# Shaping an antibody against a Nocardioides ABM domain

The target is an ABM domain-containing protein from Nocardioides. Its site combines helical surface with neighbouring strands and a loop.

Target sequence: MSRVVVRYRVRPECAEENLRLVRAVFAELAEIRPDGFAYQSAVLDDGVTFVHQVDGDSTVLRELPAFQRFAWTVGERCEDPPVQSAAHVVGAYDGRTS

Starting antibody Fv: VH: EVQLVESGGGLVQPGKSLKLSCEASGFTLSDYFMHWVRQAPGRGLESVAYIIALLNIIKYADAVKGRFTVSRDNAKNLLFLQMNILKSEDTAMYYCARGLFSKAYWGQGTMVTVSS VL: DIQMTQSPSSLPASLGDRVTINCQASQDIEDYLNWYQQKPGKAPKLLIYYANKLKDGVPSRFSGSGSGRDSSFTISSLESEDIGSYYCQQVKTPLVTFGPGTKLEIK

Folding the sequences together gives this model.
């Protein structure tokens, strides 16, 4: 099973806009509830560095209107181009129960 | 220094083909939103096509869909516009452009004239 | 597609005048609007992005405002080098679209 990881840093004046666009993606996902993939986004404590992870078939994600609005200009908000990496899961542990 | 240089324009008969080139310097072409915009003589600006290499997205205006194809050569940092089945209404200055916001940059254009 | 309109289509003005150009979108584009200047025979030059942000190197006499469907572009005191055509451009959705342009002339 492969994972895609995307990491980028937005310019400070673009941080609020980038966060708003990312939140709109997750709002749309919460309404549609598509199957077949897992997706998360985090912003680091610096407020400007974002890390996205997608596991599984991301076709539906790439076709979501909110995702397209976020993604087609994400490079324009960044100081350096986003870095996308393929990754393989080497282990997982989730000890959080109830 | 960022530069975009278009070439390949010229006079061509209706129904024929022409391939435009855009050579980028000072940045890696596949890292940016790139687009072709045209301007007919005495007219306004019209988007033709765009490419977002990171997302593998290429889109075309309805007026050129099926006739024009965008491609690239990443090793040579070149963007292309293959124009097939040219019509008189395709006569325009064709600009290669990078980006939409603070990093926007435009070439000087190459003129395409479609006439008998 | 989002259609863009501009007014006026032609604008004669005197040096030193305050000049305002209006732009309207066929639907809500929030602040995803750019302003371009184009001098005859030259490539378009981006002046304003995100409705009101000046591109680096653009003089402060240029400004933009608005959101939603209505936006405006202002030159606080017209200089001779400002002659040319001005275009608004929506950048909310691909394919991006331009207004028809406003030709600014010295009268």
């Amino acid at each position: 099973m492969s994972r895609v990881v995307v990491r980028y840093r937005v310019r400070p004046e673009c941080a609020e806009e980038n966060l708003r666009l990312v939140r709109a993606v997750f709002a749309e996902l919460a309404e549609i509830r598509p199957d077949g993939f897992a997706y998360q986004s985090a912003v680091l404590d610096d407020g400007v560095t974002f890390v996205h992870q997608v596991d599984g078939d991301s076709t539906v994600l790439r076709e979501l209107p909110a995702f397209q609005r976020f993604a087609w200009t994400v490079g324009e908000r960044c100081e350096d181009p986003p870095v996308q990496s393929a990754a393989h899961v080497v282990g997982a542990y989730d000890g959080r129960t109830s | 220094e960022v530069q975009l240089v278009e070439s390949g324009g010229g006079l061509v008969q209706p129904g024929k083909s022409l391939k435009l080139s855009c050579e980028a310097s000072g940045f890696t072409l596949s890292d940016y939103f790139m687009h072709w915009v045209r301007q007919a003589p005495g007219r306004g600006l019209e988007s033709v096509a765009y490419i977002i290499a990171l997302l593998n997205i290429i889109k075309y205006a309805d007026a050129v869909k099926g006739r024009f194809t965008v491609s690239r050569d990443n090793a040579k940092n070149l963007l292309f516009l293959q124009m097939n089945i040219l019509k008189s209404e395709d006569t325009a200055m064709y600009y290669c452009a990078r980006g939409l916001f603070s990093k926007a940059y435009w070439g000087q254009g190459t003129m395409v004239t479609v006439s008998s | 597609d989002i259609q863009m309109t501009q007014s006026p289509s032609s604008l004669p003005a005197s040096l030193g005048d305050r000049v305002t150009i209006n732009c309207q979108a066929s639907q809500d584009i929030e602040d995803y609007l750019n302003w371009y200047q184009q001098k005859p025979g030259k490539a378009p030059k981006l002046l304003i992005y995100y409705a009101n942000k000046l591109k680096d190197g653009v003089p402060s006499r240029f400004s933009g405002s608005g959101s939603g469907r209505d936006s405006s572009f202002t030159i606080s005191s017209l200089e001779s080098e400002d002659i040319g055509s001005y275009y608004c451009q929506q950048v909310k959705t691909p394919l991006v679209t331009f207004g028809p342009g406003t030709k600014l002339e010295i009268k």

Residues are numbered sequentially along each chain. All structures and outcomes here are computed, not measured. Each round changes the current lead, initially the starting antibody, which has no reliably predicted position on the target.

## Around the antibody's loops

What does heavy-chain L55R/L100F do? It comes out behind in the prediction. Arginine adds charge to CDR-H2 and phenylalanine adds a ring to CDR-H3, but there is no dependable interface to explain the loss.

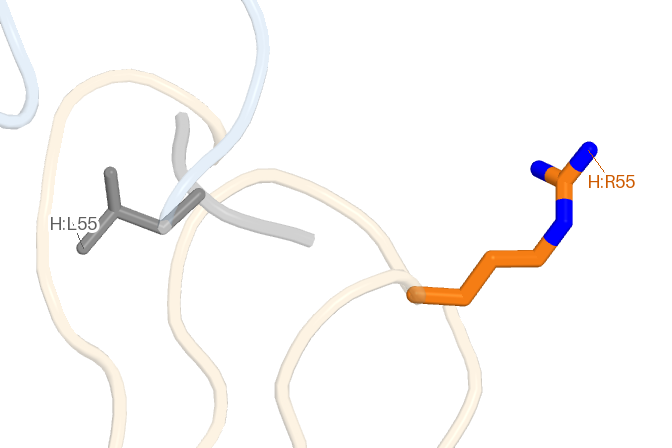
Heavy-chain L55R, old binder overlaid on the new pose, with the old side chain gray, the new orange, and target residues (blue in other close-ups) too distant to draw. In every panel, a dashed line is a polar contact in that particular model; the text counts only contacts that most of the models share.

How about heavy-chain G99A with light-chain Y32T? This pair also falls behind the start. CDR-H3 gives up a flexible glycine and CDR-L1 an aromatic ring, while the docking stays uncertain.

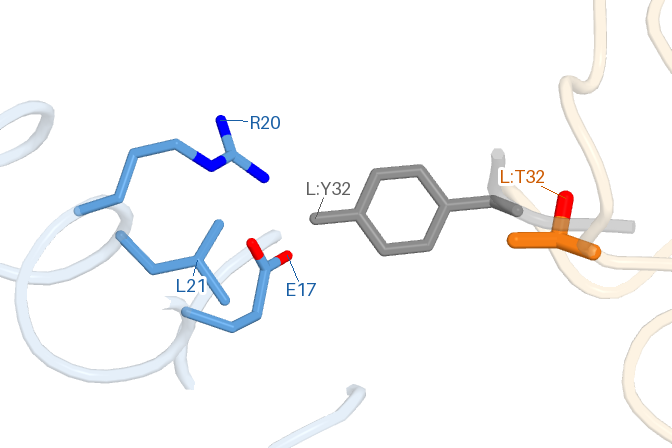
Light-chain Y32T with target E17, R20 and L21.

Does heavy-chain L100K with light-chain Y50G help? The prediction puts it behind. A charge replaces a hydrophobic side chain in CDR-H3 and CDR-L2 loses a ring, with no trustworthy contacts to show which matters.

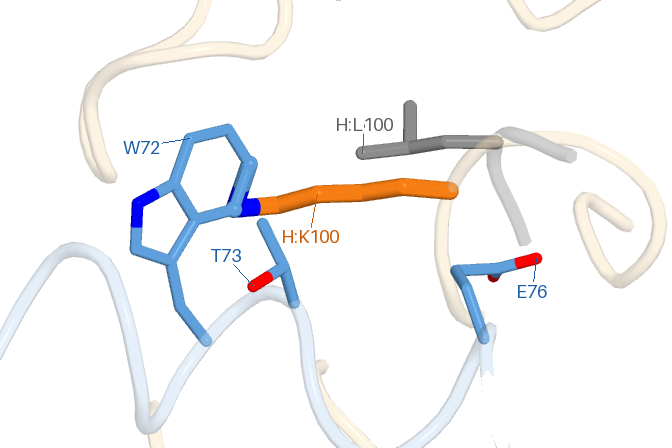
Heavy-chain L100K with target W72, T73 and E76.

What happens with heavy-chain G99L and light-chain Y32H? They come out behind. Both replacements of this CDR-H3 glycine have now lost, but each accompanies a change to the CDR-L1 tyrosine, and neither complex is clear enough to assign blame.

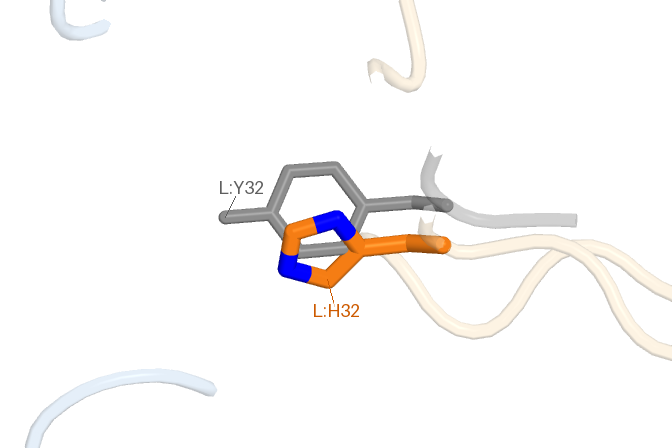
Light-chain Y32H, with the old binder overlaid on the new pose.

And light-chain E30Y alone? It lands behind the start. Trading an acid for a ring in CDR-L1 is unfavorable here, for reasons the unsettled structure cannot reveal.

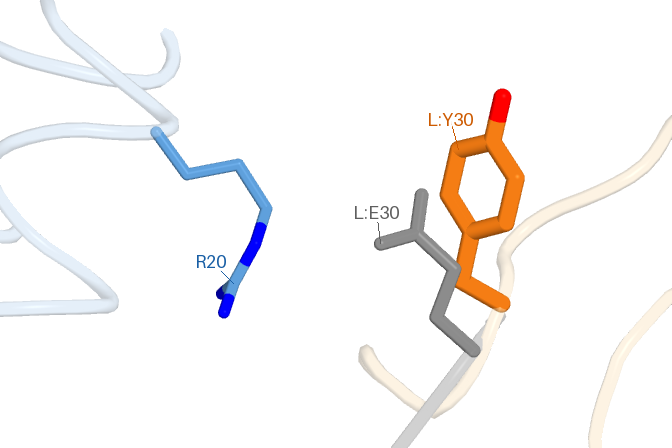
Light-chain E30Y with target R20.

How does heavy-chain F101L/S102N fare? It finishes behind in the prediction. CDR-H3 loses an aromatic ring and swaps a hydroxyl for an amide, still without a convincing placement.

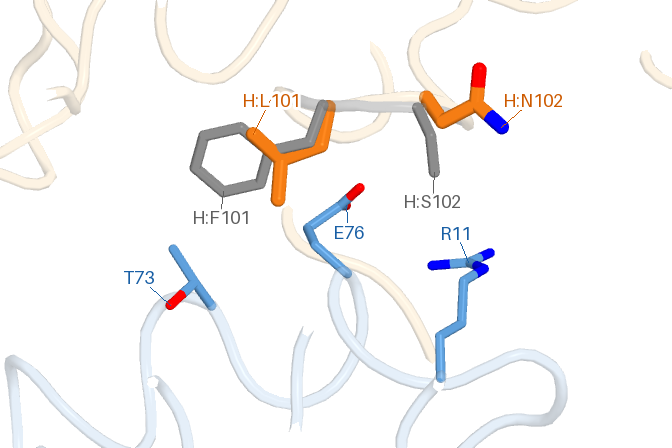
Heavy-chain F101L/S102N with target R11, T73 and E76.

## CDR-L3 and CDR-H3

Does light-chain P94V/V96L make a difference? It comes out about level, so the start remains the current lead. CDR-L3 stays hydrophobic despite losing its proline, and the docking is still unresolved.

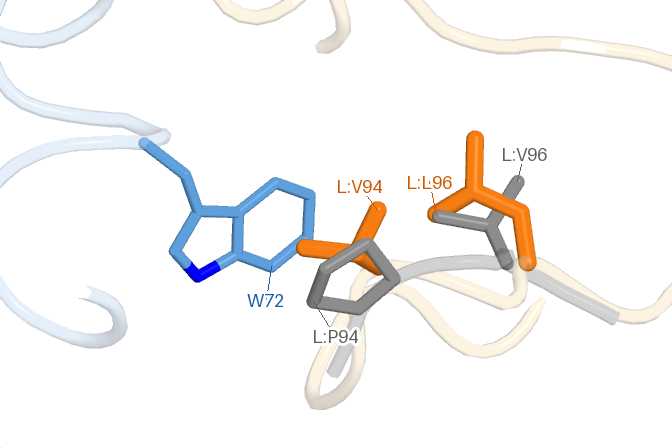
Light-chain P94V/V96L with target W72.

What about heavy-chain F101Y with light-chain K92F? The pair comes out ahead in the prediction and becomes the current lead. A credible interface appears: heavy-chain Y101 rests against target T73 and E76, with a backbone hydrogen bond to the latter, while light-chain F92 only grazes target W72. Either the added hydroxyl or the replacement of a charged lysine could contribute.

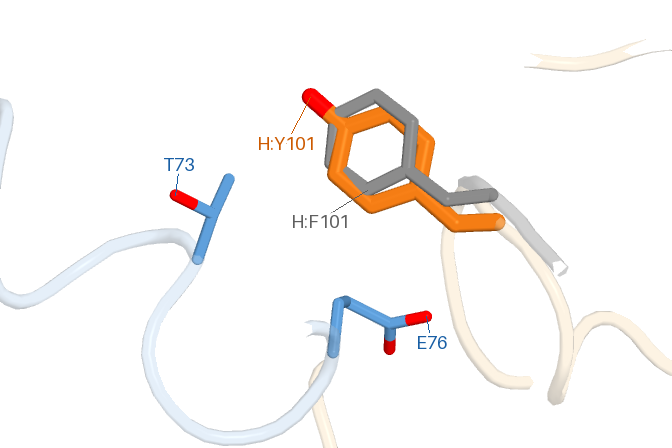
Heavy-chain F101Y with target T73 and E76.

Where does heavy-chain Y101F with light-chain P94V land? Behind the current lead, and the docking becomes uncertain again. The heavy-chain ring beside target T73 and E76 loses its hydroxyl, and the light chain loses a proline that lay against target W72. This round cannot separate those effects.

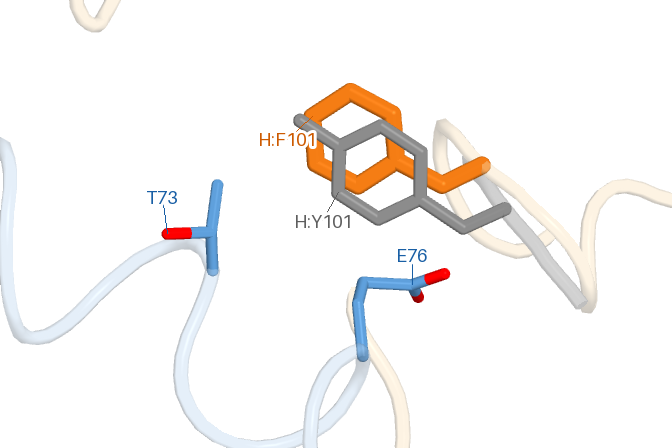
Heavy-chain Y101F with target T73 and E76.

What does heavy-chain L100P do alone? It moves ahead in the prediction and is kept. The leucine touched target W72 and E76, with a backbone hydrogen bond to E76; proline sits against W72 and T73. As the antibody shifts, heavy-chain Y32 reaches target E76 and light-chain D31 forms a salt bridge with target R20. A stiffer CDR-H3 may favor this arrangement, despite lost CDR-H2 contacts and heavy-chain K103 approaching the similarly charged target R11.

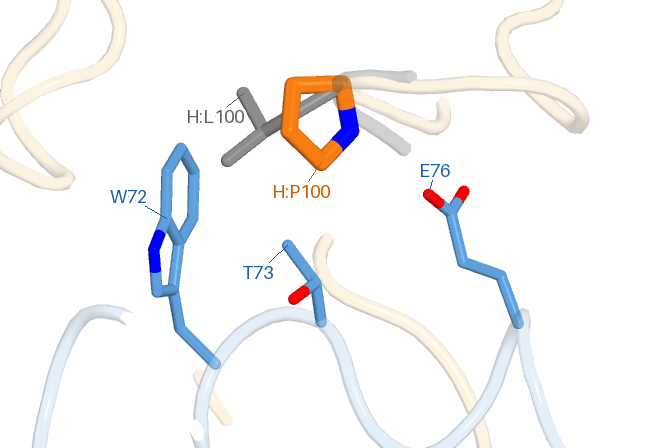
Heavy-chain L100P with target W72, T73 and E76, the old binder overlaid on the new pose.

## CDR-H2 and the surrounding loops

How does heavy-chain L54F/S102V compare? It comes out far behind and is dropped. Before and after, heavy-chain position 54 merely brushes target A71 and V74, and position 102 skims target R11 and E76. Elsewhere, new hydrogen bonds form while heavy-chain Y32 leaves target E76. These contacts do not readily explain so large a loss.

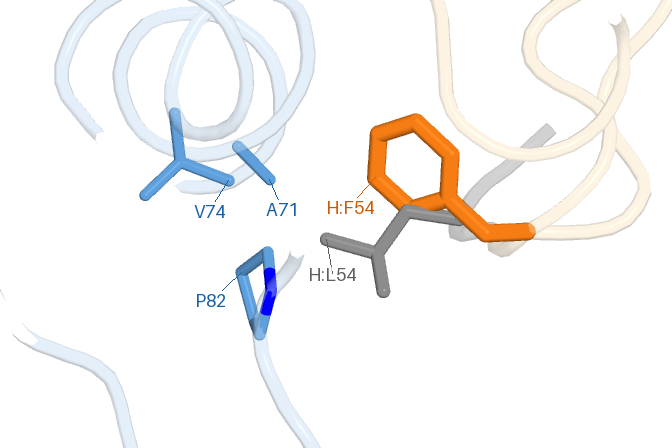
Heavy-chain L54F with target A71, V74 and P82.

What if the pairing is heavy-chain F33N/L54F? This comes out far ahead in the prediction and becomes the current lead. In CDR-H1, asparagine keeps the old ring's contact with target W72 and adds a hydrogen bond to its backbone. The antibody shifts, and heavy-chain F54 settles into a largely hydrophobic pocket of target V6, Y8, H52, F67, F70, A71 and V74, whose rim leucine only brushed. The same phenylalanine stayed outside in the previous round, so the smaller N33 may let it enter, though that round also carried S102V.

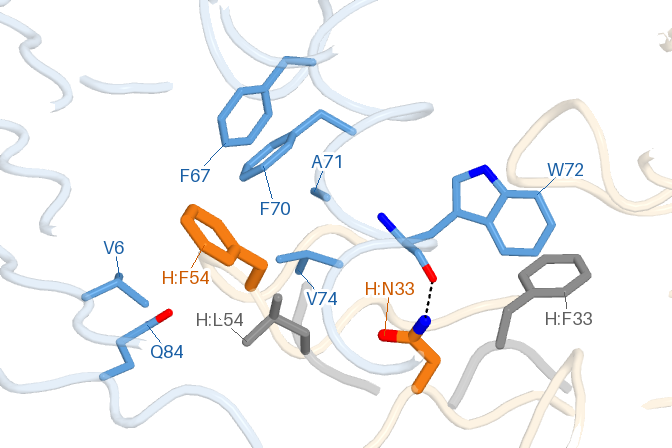
Heavy-chain F33N/L54F with target V6, F67, F70, A71, W72 and V74.

What comes of heavy-chain Y50D/L55D with light-chain F92D? The design falls far behind. Heavy-chain D50 still touches target W72, and salt bridges join heavy-chain D55 to target R62 and light-chain D92 to target R69. However, the contacts of heavy-chain L55 with target V4 and F67 vanish, and heavy-chain F54 withdraws from target Y8, H52 and F67. The charge pairs apparently cannot repay the lost hydrophobic burial.

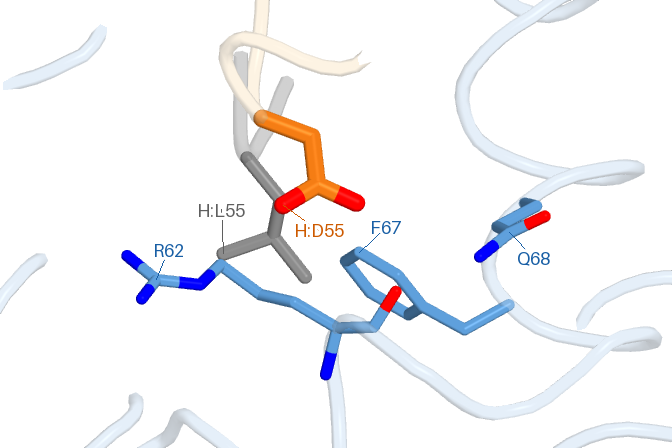
Heavy-chain L55D with target R62, F67 and Q68, the old binder overlaid on the new pose.

And heavy-chain F54Y/L55Q? The prediction leaves it far behind, without a reliable placement. The pocket ring gains a hydroxyl, and a polar amide replaces the leucine that lay against target V4, R62 and F67. Burying polar groups is costly unless they find partners, but this round alone cannot say which change is responsible.

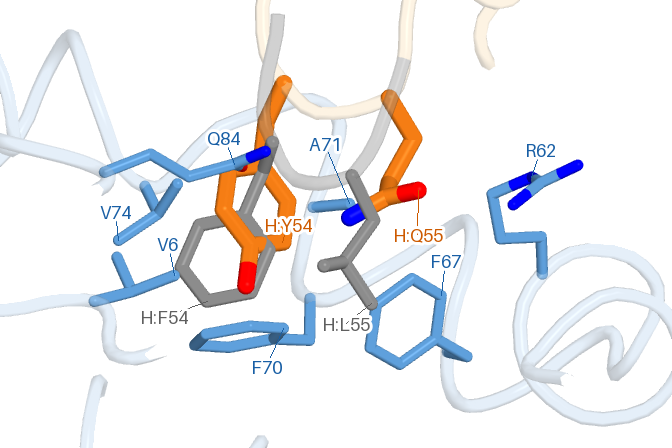
Heavy-chain F54Y/L55Q with target V6, R62, F67, F70 and Q84.

Does light-chain P94I matter? It finishes about even and is not kept. Isoleucine meets target Q68 and W72 just as proline does, suggesting that either nonpolar side chain can cover this patch.

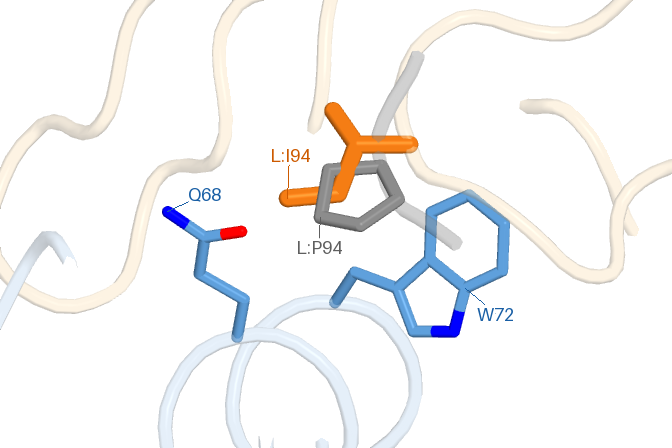
Light-chain P94I with target Q68 and W72.

How does heavy-chain F54L/L55I do? It comes out far behind in the prediction. Leucine at 54 reaches only target V6 and A71, while isoleucine at 55 touches target F67 and A71 but lacks the earlier backbone hydrogen bonds to R62 and Q84. The antibody moves, and heavy-chain N33 lets go of target W72. Both replacements are hydrophobic, so size and shape seem to matter too.

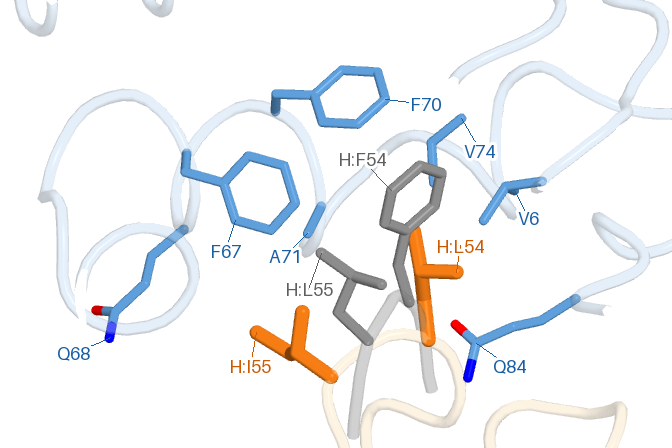
Heavy-chain F54L/L55I with target V6, F67, A71 and Q84.

What follows from heavy-chain F54Y/N56D/Y101H? The trio comes out ahead and becomes the current lead. Heavy-chain Y54 fills the pocket and hydrogen-bonds to target H52, plausibly offsetting the cost of burying its hydroxyl. Heavy-chain D56, like the asparagine, only skims target R62 and Q84. Heavy-chain H101 keeps target W72 and E76 but loses T73, and light-chain Y50 gains a hydrogen bond to target E76. No single change can claim the gain, but tyrosine's fit here points to glutamine as the likelier problem in F54Y/L55Q.

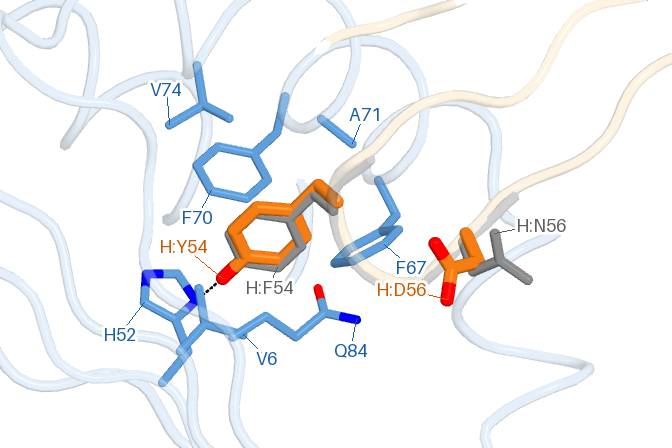
Heavy-chain F54Y/N56D with target V6, H52, F67, F70 and Q84.

What about heavy-chain Y50W/Y54M with light-chain F92W? It ends up behind in the prediction. Heavy-chain W50 maintains contact with target W72, while light-chain W92 trades a backbone hydrogen bond to that residue for contact with target L21 and R69. Heavy-chain M54 stays in the pocket but loses target Y8 and the bond to H52. Flexible methionine may fill the space less well than a ring, though the tryptophans could share the blame.

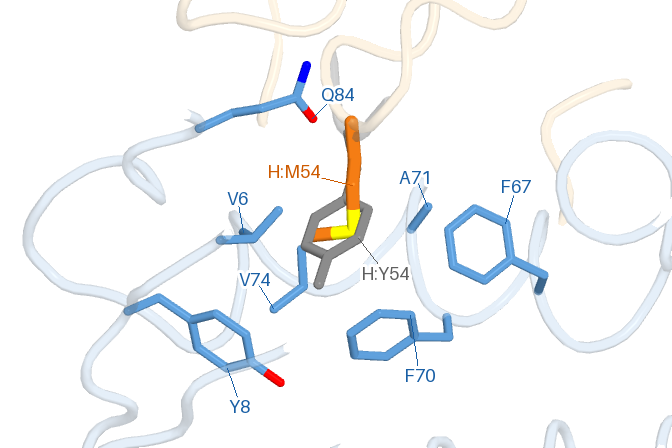
Heavy-chain Y54M with target V6, Y8, F67, F70 and A71.

## The whole interface

The best design overall carries heavy-chain F33N/L54Y/N56D/L100P/F101H and light-chain K92F. It comes out far ahead of the start, with a confidently predicted interface.

Its sequence: VH: EVQLVESGGGLVQPGKSLKLSCEASGFTLSDYNMHWVRQAPGRGLESVAYIIAYLDIIKYADAVKGRFTVSRDNAKNLLFLQMNILKSEDTAMYYCARGPHSKAYWGQGTMVTVSS VL: DIQMTQSPSSLPASLGDRVTINCQASQDIEDYLNWYQQKPGKAPKLLIYYANKLKDGVPSRFSGSGSGRDSSFTISSLESEDIGSYYCQQVFTPLVTFGPGTKLEIK

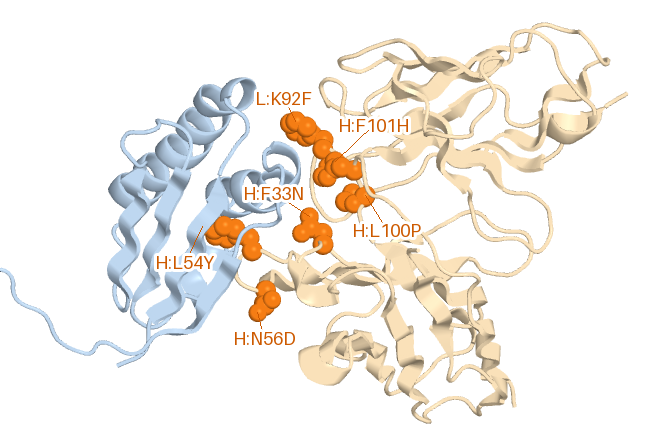
The final complex, target pale blue and antibody pale orange, with side chains that differ from the start as orange spheres.

The predictions favor an aromatic ring at heavy-chain 54, seated between the target's strands and helical surface, with tyrosine able to hydrogen-bond to target H52. Beside it, they favor leucine at heavy-chain 55, covering target V4, V54, R62 and F67.

Target W72 is the other anchor. In the favored arrangement, a small polar side chain, heavy-chain N33, bonds to its backbone, while heavy-chain Y50, I52, P100 and H101 and light-chain P94 and V96 surround it with rings and nonpolar groups. Nearby, target E76 takes hydrogen bonds from heavy-chain S102 and light-chain Y50.

The predictions argue against combinations that remove the ring at heavy-chain 54, replace leucine at 55 or replace serine at 102, although none of those changes is tested alone. Extra salt bridges appear to be a poor trade when they come with a less completely filled pocket.